Target, a nucleotidyltransferase domain-containing protein from the Asgard group: MDVPGLPQIRQDLEWLCDLSSIQGVLLFGSYVRGEMTLQSDIDVCVIAPDAETPKEKADLLGRIWKRINADKYDVRLFEELPLHMKMNVIREHEILFCDDVPALFEYFYFYRKLWADQAHKQSLSY

Starting design, an 85-residue minibinder: MSSEELYERIFELLSKLWRYLKENLGNDEARDFVKRLFKGLINLDPDDYEDIRRFVREVREDVERKFGFDSLDDEIRELFELLED

Backbone model:
């Protein structure tokens, strides 16, 4: 079995912590569900709410893509995900790095409330 | 207290627990414990009073088992007492 464990993944990705706009690095997708194969990429979600503009996001992703091993890791920016995919990450993830976990979950709770409000409006449309 | 208010007070409790453990123990396993509790909380339905109260009881039991309830700061113990009926 050659799917890397969490310690190896943390070692591979710890350089992301040097990027000041990143507030968290999570795993999601098939790795977290225990459904990985040897050909699967590891889904990585970067949390960077301080990268507010499209240019700031592109600059951050450009710095990540210059260094990341794209053969192993598929990096997504949480802030660019549609709301339903944001919810998938919130519901089922593994935290690799986060200095301020309460702040991360306050941020997640904001999207959970937004999702619940959107679902309520759909129910009322009938 | 509404179930949403109860939910938010539990969020406050876990935040204080996180800060206490980070400052006093520095143990990755202790911090992983509280990360797991945040993941549990975020996945609860804030309108489901019975599941929320069950979650609070489970958190207290886990804290007692891992750290001992009397080892916590007074402020944290008072929040647990407020939230448990």
């Amino acid at each position: 079995m050659d799917v890397p464990g969490l310690p190896q993944i943390r070692q591979d990705l710890e350089w992301l912590c040097d990027l000041s706009s990143i507030q968290g690095v999570l795993l999601f997708g098939s790795y977290v569900r225990g459904e990985m194969t040897l050909q699967s990429d590891i889904d990585v979600c970067v949390i960077a709410p301080d990268a507010e503009t499209p240019k700031e996001k592109a600059d951050l992703l450009g710095r990540i893509w210059k260094r990341i091993n794209a053969d192993k890791y598929d990096v997504r920016l949480f802030e660019e995900l549609p709301l339903h995919m944001k919810m998938n990450v919130i519901r089922e993830h593994e935290i690799l790095f986060c200095d301020d976990v309460p702040a991360l979950f306050e941020y997640f709770y904001f999207y959970r409330k937004l999702w619940a409000d959107q679902a309520h409006k759909q129910s009322l449309s009938y | 207290m509404s179930s949403e208010e109860l939910y938010e007070r539990i969020f406050e409790l876990l935040s204080k627990l996180w800060r206490y453990l980070k400052e006093n123990l520095g143990n990755d396993e202790a911090r992983d414990f509280v990360k797991r509790l945040f993941k549990g909380l975020i996945n609860l339905d804030p309108d489901d009073y019975e599941d929320i109260r069950r979650f609070v009881r489970e958190v207290r039991e886990d804290v007692e088992r891992k750290f001992g309830f009397d080892s916590l700061d007074d402020e944290i113990r008072e929040l647990f007492e407020l939230l448990e009926d």

The site was a largely helical face of the target. It presented hydrophobic side chains (Ile90, Ile95, Val101, Pro102, Phe105, Phe108 and Tyr109) alongside charged ones such as Glu94, Glu106 and Arg112. The binder met it with its first two helices and the loop that followed them. Every structure and binding effect described here was computed, not measured. Each candidate was made from the best design so far, the incumbent, and compared with it. All substitutions were in the binder.

The first candidate carried p.Tyr7Trp, in helix 1, and the calculation showed no real preference. Tyrosine had lain against the target's Tyr109 and hydrogen-bonded to Arg112. In a shifted pose, tryptophan both touched and hydrogen-bonded to Tyr109, perhaps an even trade. The starting design remained the incumbent.

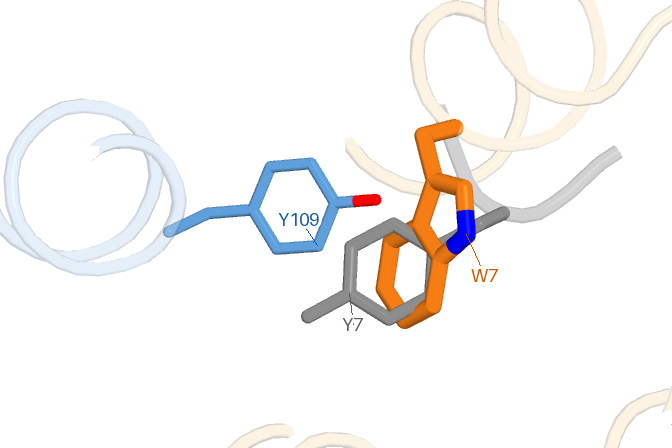
Substitution p.Tyr7Trp beside target Tyr109, with the old binder laid onto the new pose (old side chain gray, new one orange, target residues blue). These views use one predicted model apiece and draw its polar contacts as dashes; a bond that most other predictions lack is treated as absent in the text.

The substitution p.Asn43Tyr, in helix 2, was disfavored by the calculation. Asparagine had hydrogen-bonded to the target backbone at Arg91, whereas tyrosine leaned on Arg112. The binder's Lys39 also lost hold of target His93, and Lys22 of Asp99, suggesting that the bulky ring disturbed the wider fit.

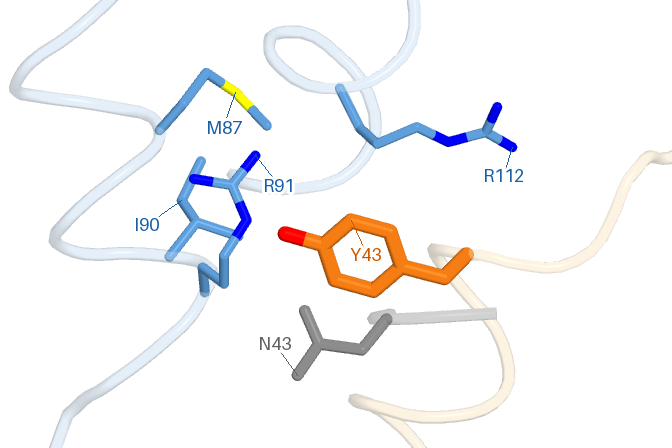
Substitution p.Asn43Tyr with target Met87, Ile90, Arg91 and Arg112.

The calculation disfavored the combination of p.Ser15Asn, p.Ile42Val and p.Pro46Ala. Asn15, in helix 1, still met the target's Pro102. Val42, in helix 2, kept target Ile90 and Phe105 but fell short of Phe108 and Tyr109, while Ala46, in the loop, only grazed Arg112. Thinner packing was a plausible cause, though no single substitution could be blamed.

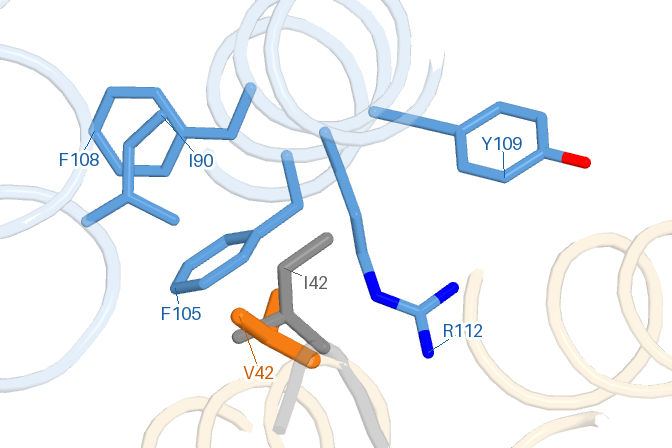
Substitution p.Ile42Val with target Ile90, Phe105, Phe108, Tyr109 and Arg112.

With p.Phe38Trp, in helix 2, the candidate was disfavored. Phenylalanine had rested on the target's Val101, Pro102 and Phe105. Tryptophan kept Phe105 but left the others for Ile90, Phe108 and Tyr109, hydrogen-bonding to the Ile90 backbone. The pose shifted, so the larger ring may have won its new contacts at the expense of the surrounding fit.

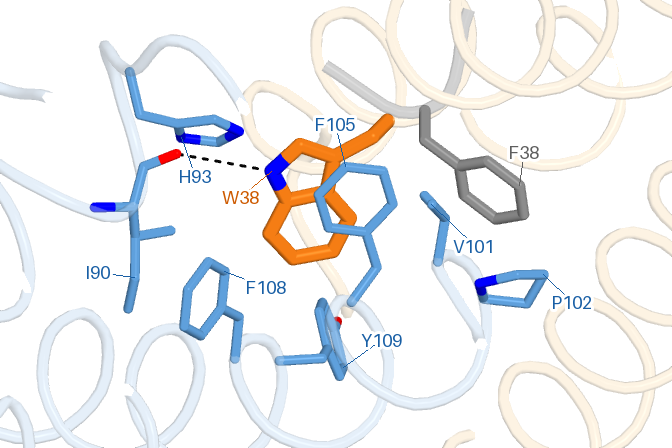
Substitution p.Phe38Trp with target residues including Ile90, Val101, Pro102, Phe105 and Tyr109.

A candidate combining p.Ser3Ala, p.Phe38Tyr and p.Asn43Ala was strongly disfavored. Ser3, in helix 1, had made no lasting contact. The other substitutions added a hydroxyl to the ring facing target Phe105 and removed the amide that bonded to Arg91. The binder could not be placed reliably, and the cause stayed unresolved.

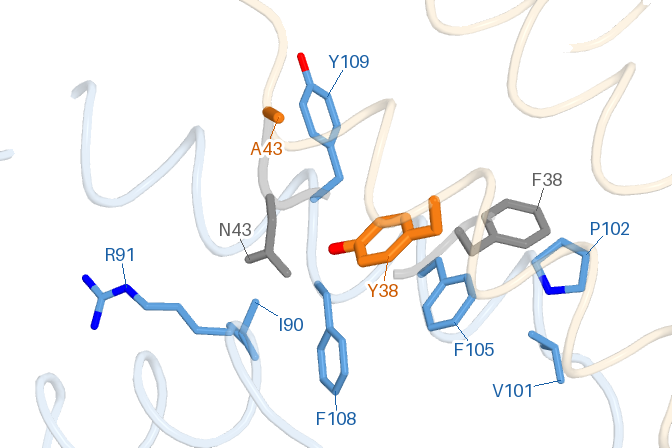
Substitutions p.Phe38Tyr and p.Asn43Ala with target residues including Arg91, Val101, Pro102 and Phe105.

The calculation strongly disfavored p.Trp18Val, in helix 1. The broad indole ring had covered the target's Val101 and Pro102, and with valine no dependable pose emerged. A short, branched side chain probably could not span that surface, and it also suits a helix less well.

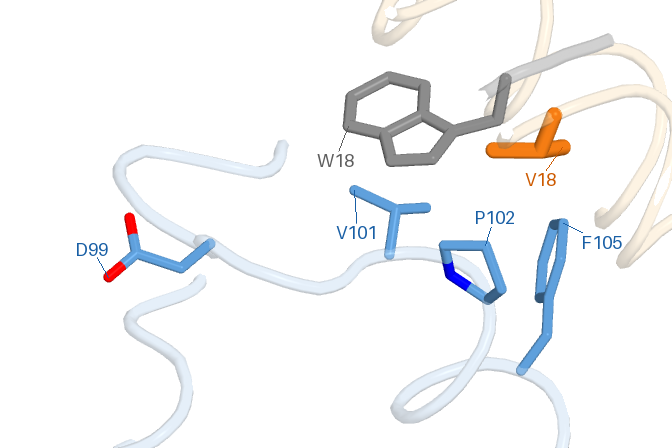
Substitution p.Trp18Val with target Asp99, Val101, Pro102 and Phe105.

Tried alone, p.Ile42Val was strongly disfavored. Isoleucine had nestled among the target's Ile90, Phe105, Phe108, Tyr109 and Arg112, and removing one methyl group left the binder's placement uncertain. This suggested a closely fitted pocket, although the same valine had cost less when accompanied by other substitutions.

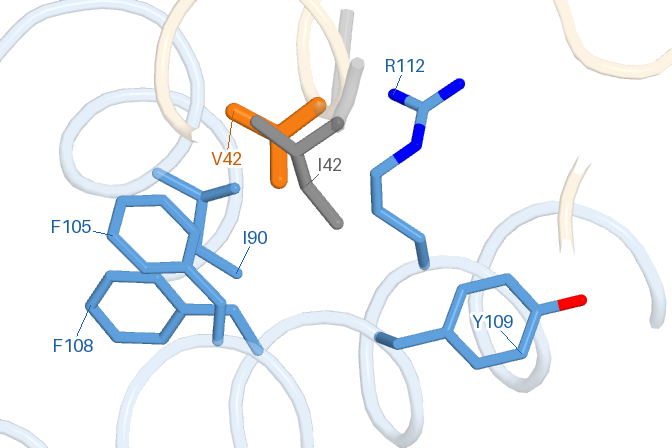
Substitution p.Ile42Val with target Ile90, Phe105, Phe108, Tyr109 and Arg112.

The substitution p.Glu4Arg, early in helix 1, was strongly favored by the calculation. Glutamate had only brushed the target's Tyr109 and Lys113, and arginine found no stable partner, so the contacts did not explain the gain. Reversing the charge may have acted at longer range. This candidate became the incumbent.

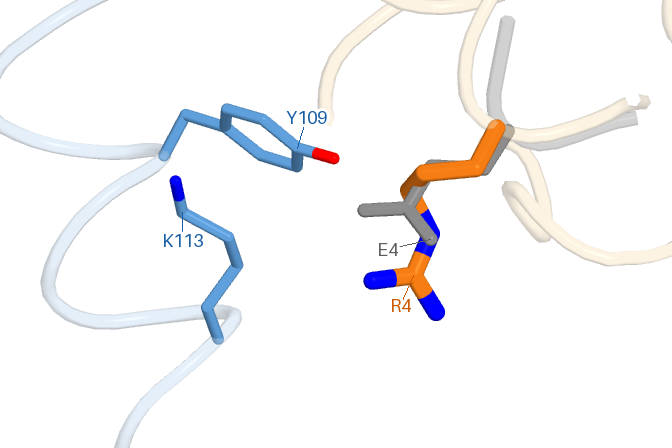
Substitution p.Glu4Arg with target Tyr109 and Lys113.

Against the new incumbent, p.Ile42Phe was strongly disfavored. Isoleucine had sat against the target's Phe105, Phe108 and Tyr109, with its backbone hydrogen-bonded to Arg112. Phenylalanine gave no trustworthy pose. Its rigid ring, though also hydrophobic, may have been the wrong shape for the space.

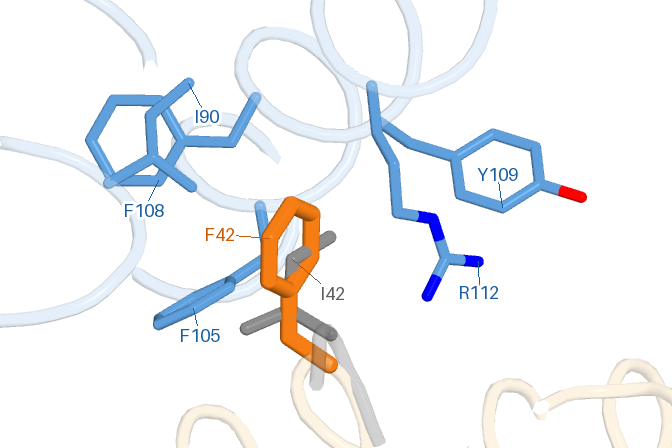
Substitution p.Ile42Phe with target Ile90, Phe105, Phe108, Tyr109 and Arg112.

The calculation strongly disfavored p.Pro46Ser, in the loop. Proline had pressed against the target's Arg112, which serine hardly reached. The binder's Asp45 gained a salt bridge to that arginine, but the Leu44 backbone lost its hydrogen bond to it, and Glu8 parted from target Tyr109. Proline restricts backbone motion and may have held the loop in shape.

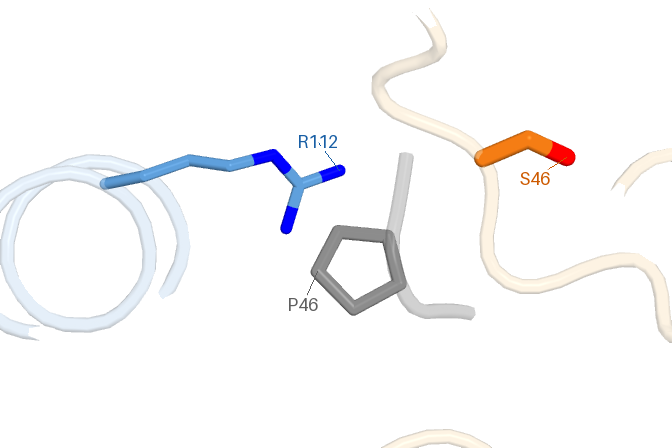
Substitution p.Pro46Ser beside target Arg112, with the old binder laid onto the new pose.

Together, p.Lys35Val, p.Phe38Lys and p.Leu44Met were strongly disfavored, and no reliable complex was predicted. Lys35, in helix 2, had lain on the target's Ile95 and Val101, while Leu44 had bonded to Arg112 through its backbone. Putting a charge where Phe38 had met a hydrophobic patch was a likely liability, but it was not tested alone.

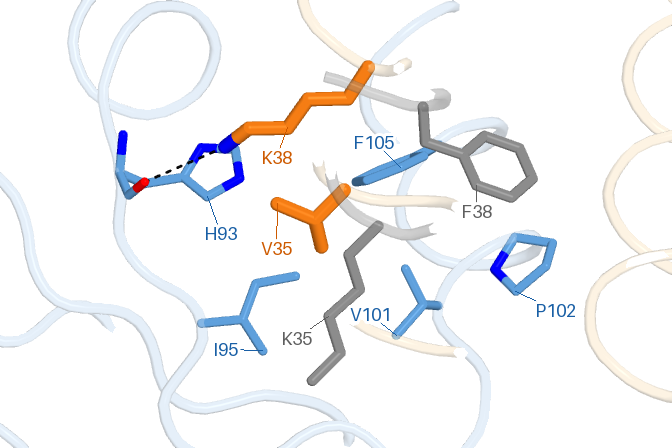
Substitutions p.Phe38Lys and p.Lys35Val with target His93, Ile95, Val101, Pro102 and Phe105.

The combination of p.Phe11Met, p.Asp28Arg and p.Phe38Tyr was favored by the calculation. Met11, in helix 1, kept the target's Phe105 and Glu106 but gave up Tyr109. Tyr38 retained phenylalanine's partners, and position 28, in helix 2, made no steady contact before or after. Elsewhere, the binder's Arg4 gained a salt bridge to target Asp117, and Pro46 reached Ala116. The credit could not be divided, and all three substitutions entered the incumbent.

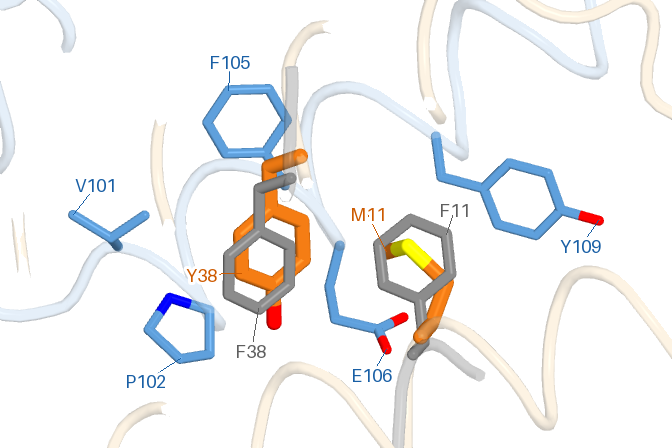
Substitutions p.Phe38Tyr and p.Phe11Met with target Val101, Pro102, Phe105, Glu106 and Tyr109.

A candidate with p.Ile42Lys, p.Leu44Ile and p.Asp47Glu was strongly disfavored, and its pose was uncertain. In the loop, Leu44 had bonded to target Arg112, while Asp47 had scarcely met Ala116. Lysine at 42 would have brought a positive charge into a hydrophobic pocket beside that arginine, a plausible but unproven cause.

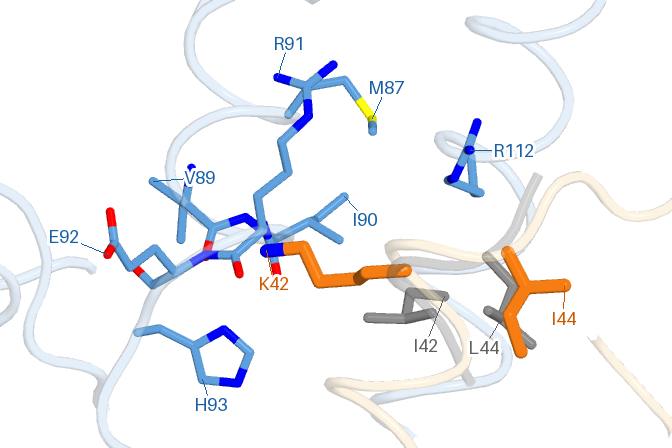
Substitutions p.Ile42Lys and p.Leu44Ile with target residues including Ile90, Arg91 and Arg112, the variant laid onto the earlier design's pose.

The calculation strongly disfavored p.Met11Ile. Methionine had fitted against the target's Phe105 and Glu106, but with isoleucine the binder had no well-defined placement. Both methionine and the original phenylalanine reach farther and are unbranched at the beta carbon, so isoleucine may have been too short, or too bulky near the helix.

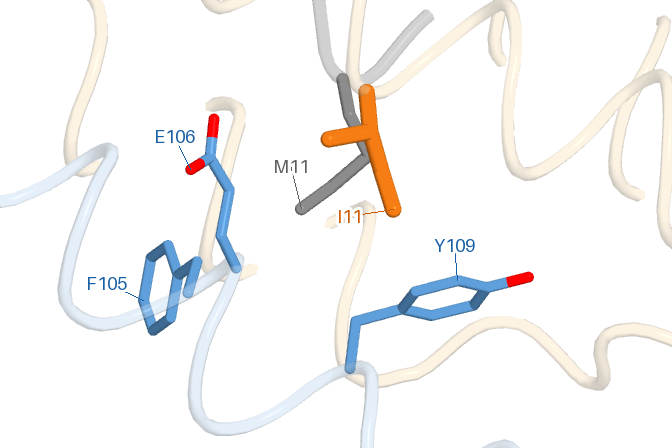
Substitution p.Met11Ile with target Phe105, Glu106 and Tyr109.

Retried on the current incumbent, p.Ile42Phe was strongly disfavored. This time the ring kept all of isoleucine's partners, and the binder gained contacts elsewhere, including a hydrogen bond from Tyr7 to target Arg112. However, the Arg4 salt bridge, the Asn43 bond to target Arg91 and the Pro46 contact with Ala116 disappeared. The ring apparently fitted only by unsettling other parts of the interface.

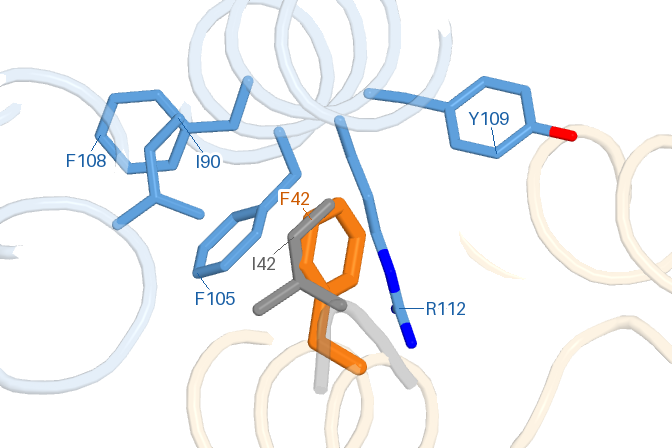
Substitution p.Ile42Phe with target Ile90, Phe105, Phe108, Tyr109 and Arg112.

The substitution p.Lys35Ile was favored by the calculation. Isoleucine met the same target residues as lysine, Ile95 and Val101, although the binder's Ile42 no longer packed against Arg112. A compact, uncharged side chain probably matched this hydrophobic patch better than a flexible, charged one. The candidate became the incumbent.

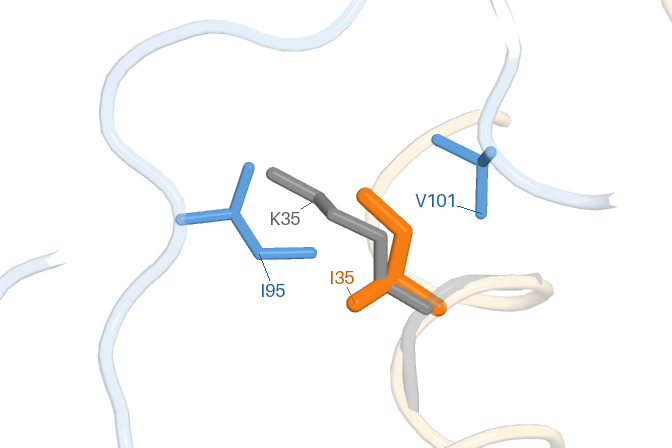
Substitution p.Lys35Ile with target Ile95 and Val101.

The calculation strongly disfavored p.Ile35Phe combined with p.Leu44Glu and p.Asp45Glu, and gave no credible pose. A ring might have crowded the target's Ile95 and Val101, or a charge at 44 might have upset the loop's bond to Arg112. Asp45 had only skimmed Arg112 and Ala116. These effects could not be separated.

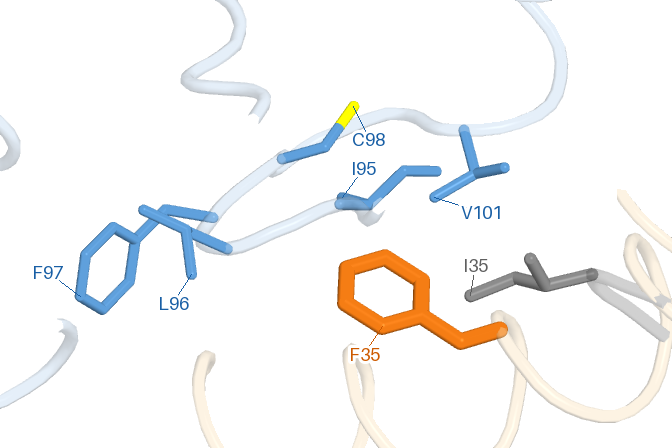
Substitution p.Ile35Phe with target Ile95, Leu96, Phe97, Cys98 and Val101.

Combining p.Arg28Gln, p.Asn43Ser and p.Asp45Gly left the calculation essentially indifferent. Gln28 removed a positive charge that had sat near the target's Arg10. Ser43 gave up the hydrogen bond to target Arg91, but its backbone bonded to Arg112, and Gly45 remained peripheral. Gains and losses may have cancelled, and the incumbent stayed.

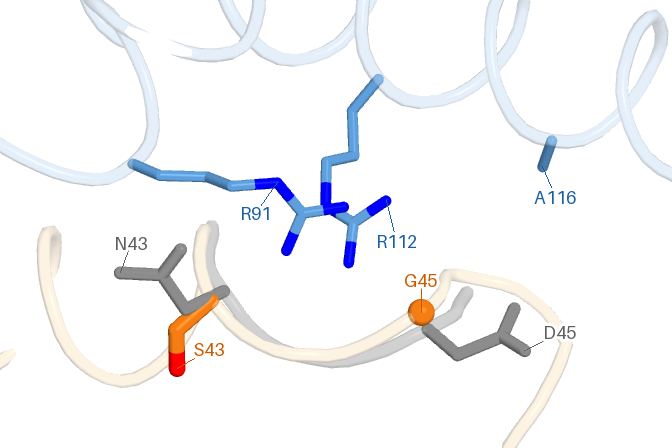
Substitutions p.Asn43Ser and p.Asp45Gly with target Arg91, Arg112 and Ala116.

The best design overall carried p.Glu4Arg, p.Phe11Met, p.Asp28Arg, p.Lys35Ile and p.Phe38Tyr. The calculation strongly favored it over the start and modelled its interface with confidence.

Final sequence: MSSRELYERIMELLSKLWRYLKENLGNREARDFVIRLYKGLINLDPDDYEDIRRFVREVREDVERKFGFDSLDDEIRELFELLED

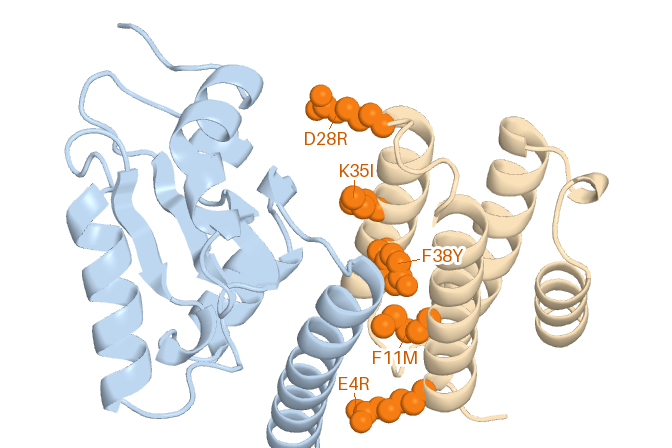
The final complex, with the target pale blue, the binder pale orange and the side chains that differ from the start as orange spheres.

For this target, the predictions favored closely sized hydrophobic side chains at the core of the interface. Binder position 42 needed isoleucine against the target's Ile90, Phe105, Phe108 and Tyr109, where both valine and phenylalanine fared badly. Position 38 accepted phenylalanine or tyrosine over Val101, Pro102 and Phe105, with tryptophan disfavored. Position 18 preferred tryptophan over Val101 and Pro102, position 35 isoleucine against Ile95 and Val101, and position 11 methionine or phenylalanine beside Phe105.

At the rim, the predictions favored binder Arg4, which in the final model paired with target Asp117, and Pro46 against target Arg112. The binder's Lys39 and Asn43 bonded to the target backbone, and the Leu44 backbone to Arg112, although serine at 43 was tolerated in combination. The changes to avoid were shorter, beta-branched residues at 11 and 18, a bulky ring at 43 and loss of the loop proline. Charges at 38, 42 and 44 also looked unpromising, though they were only tried alongside other substitutions.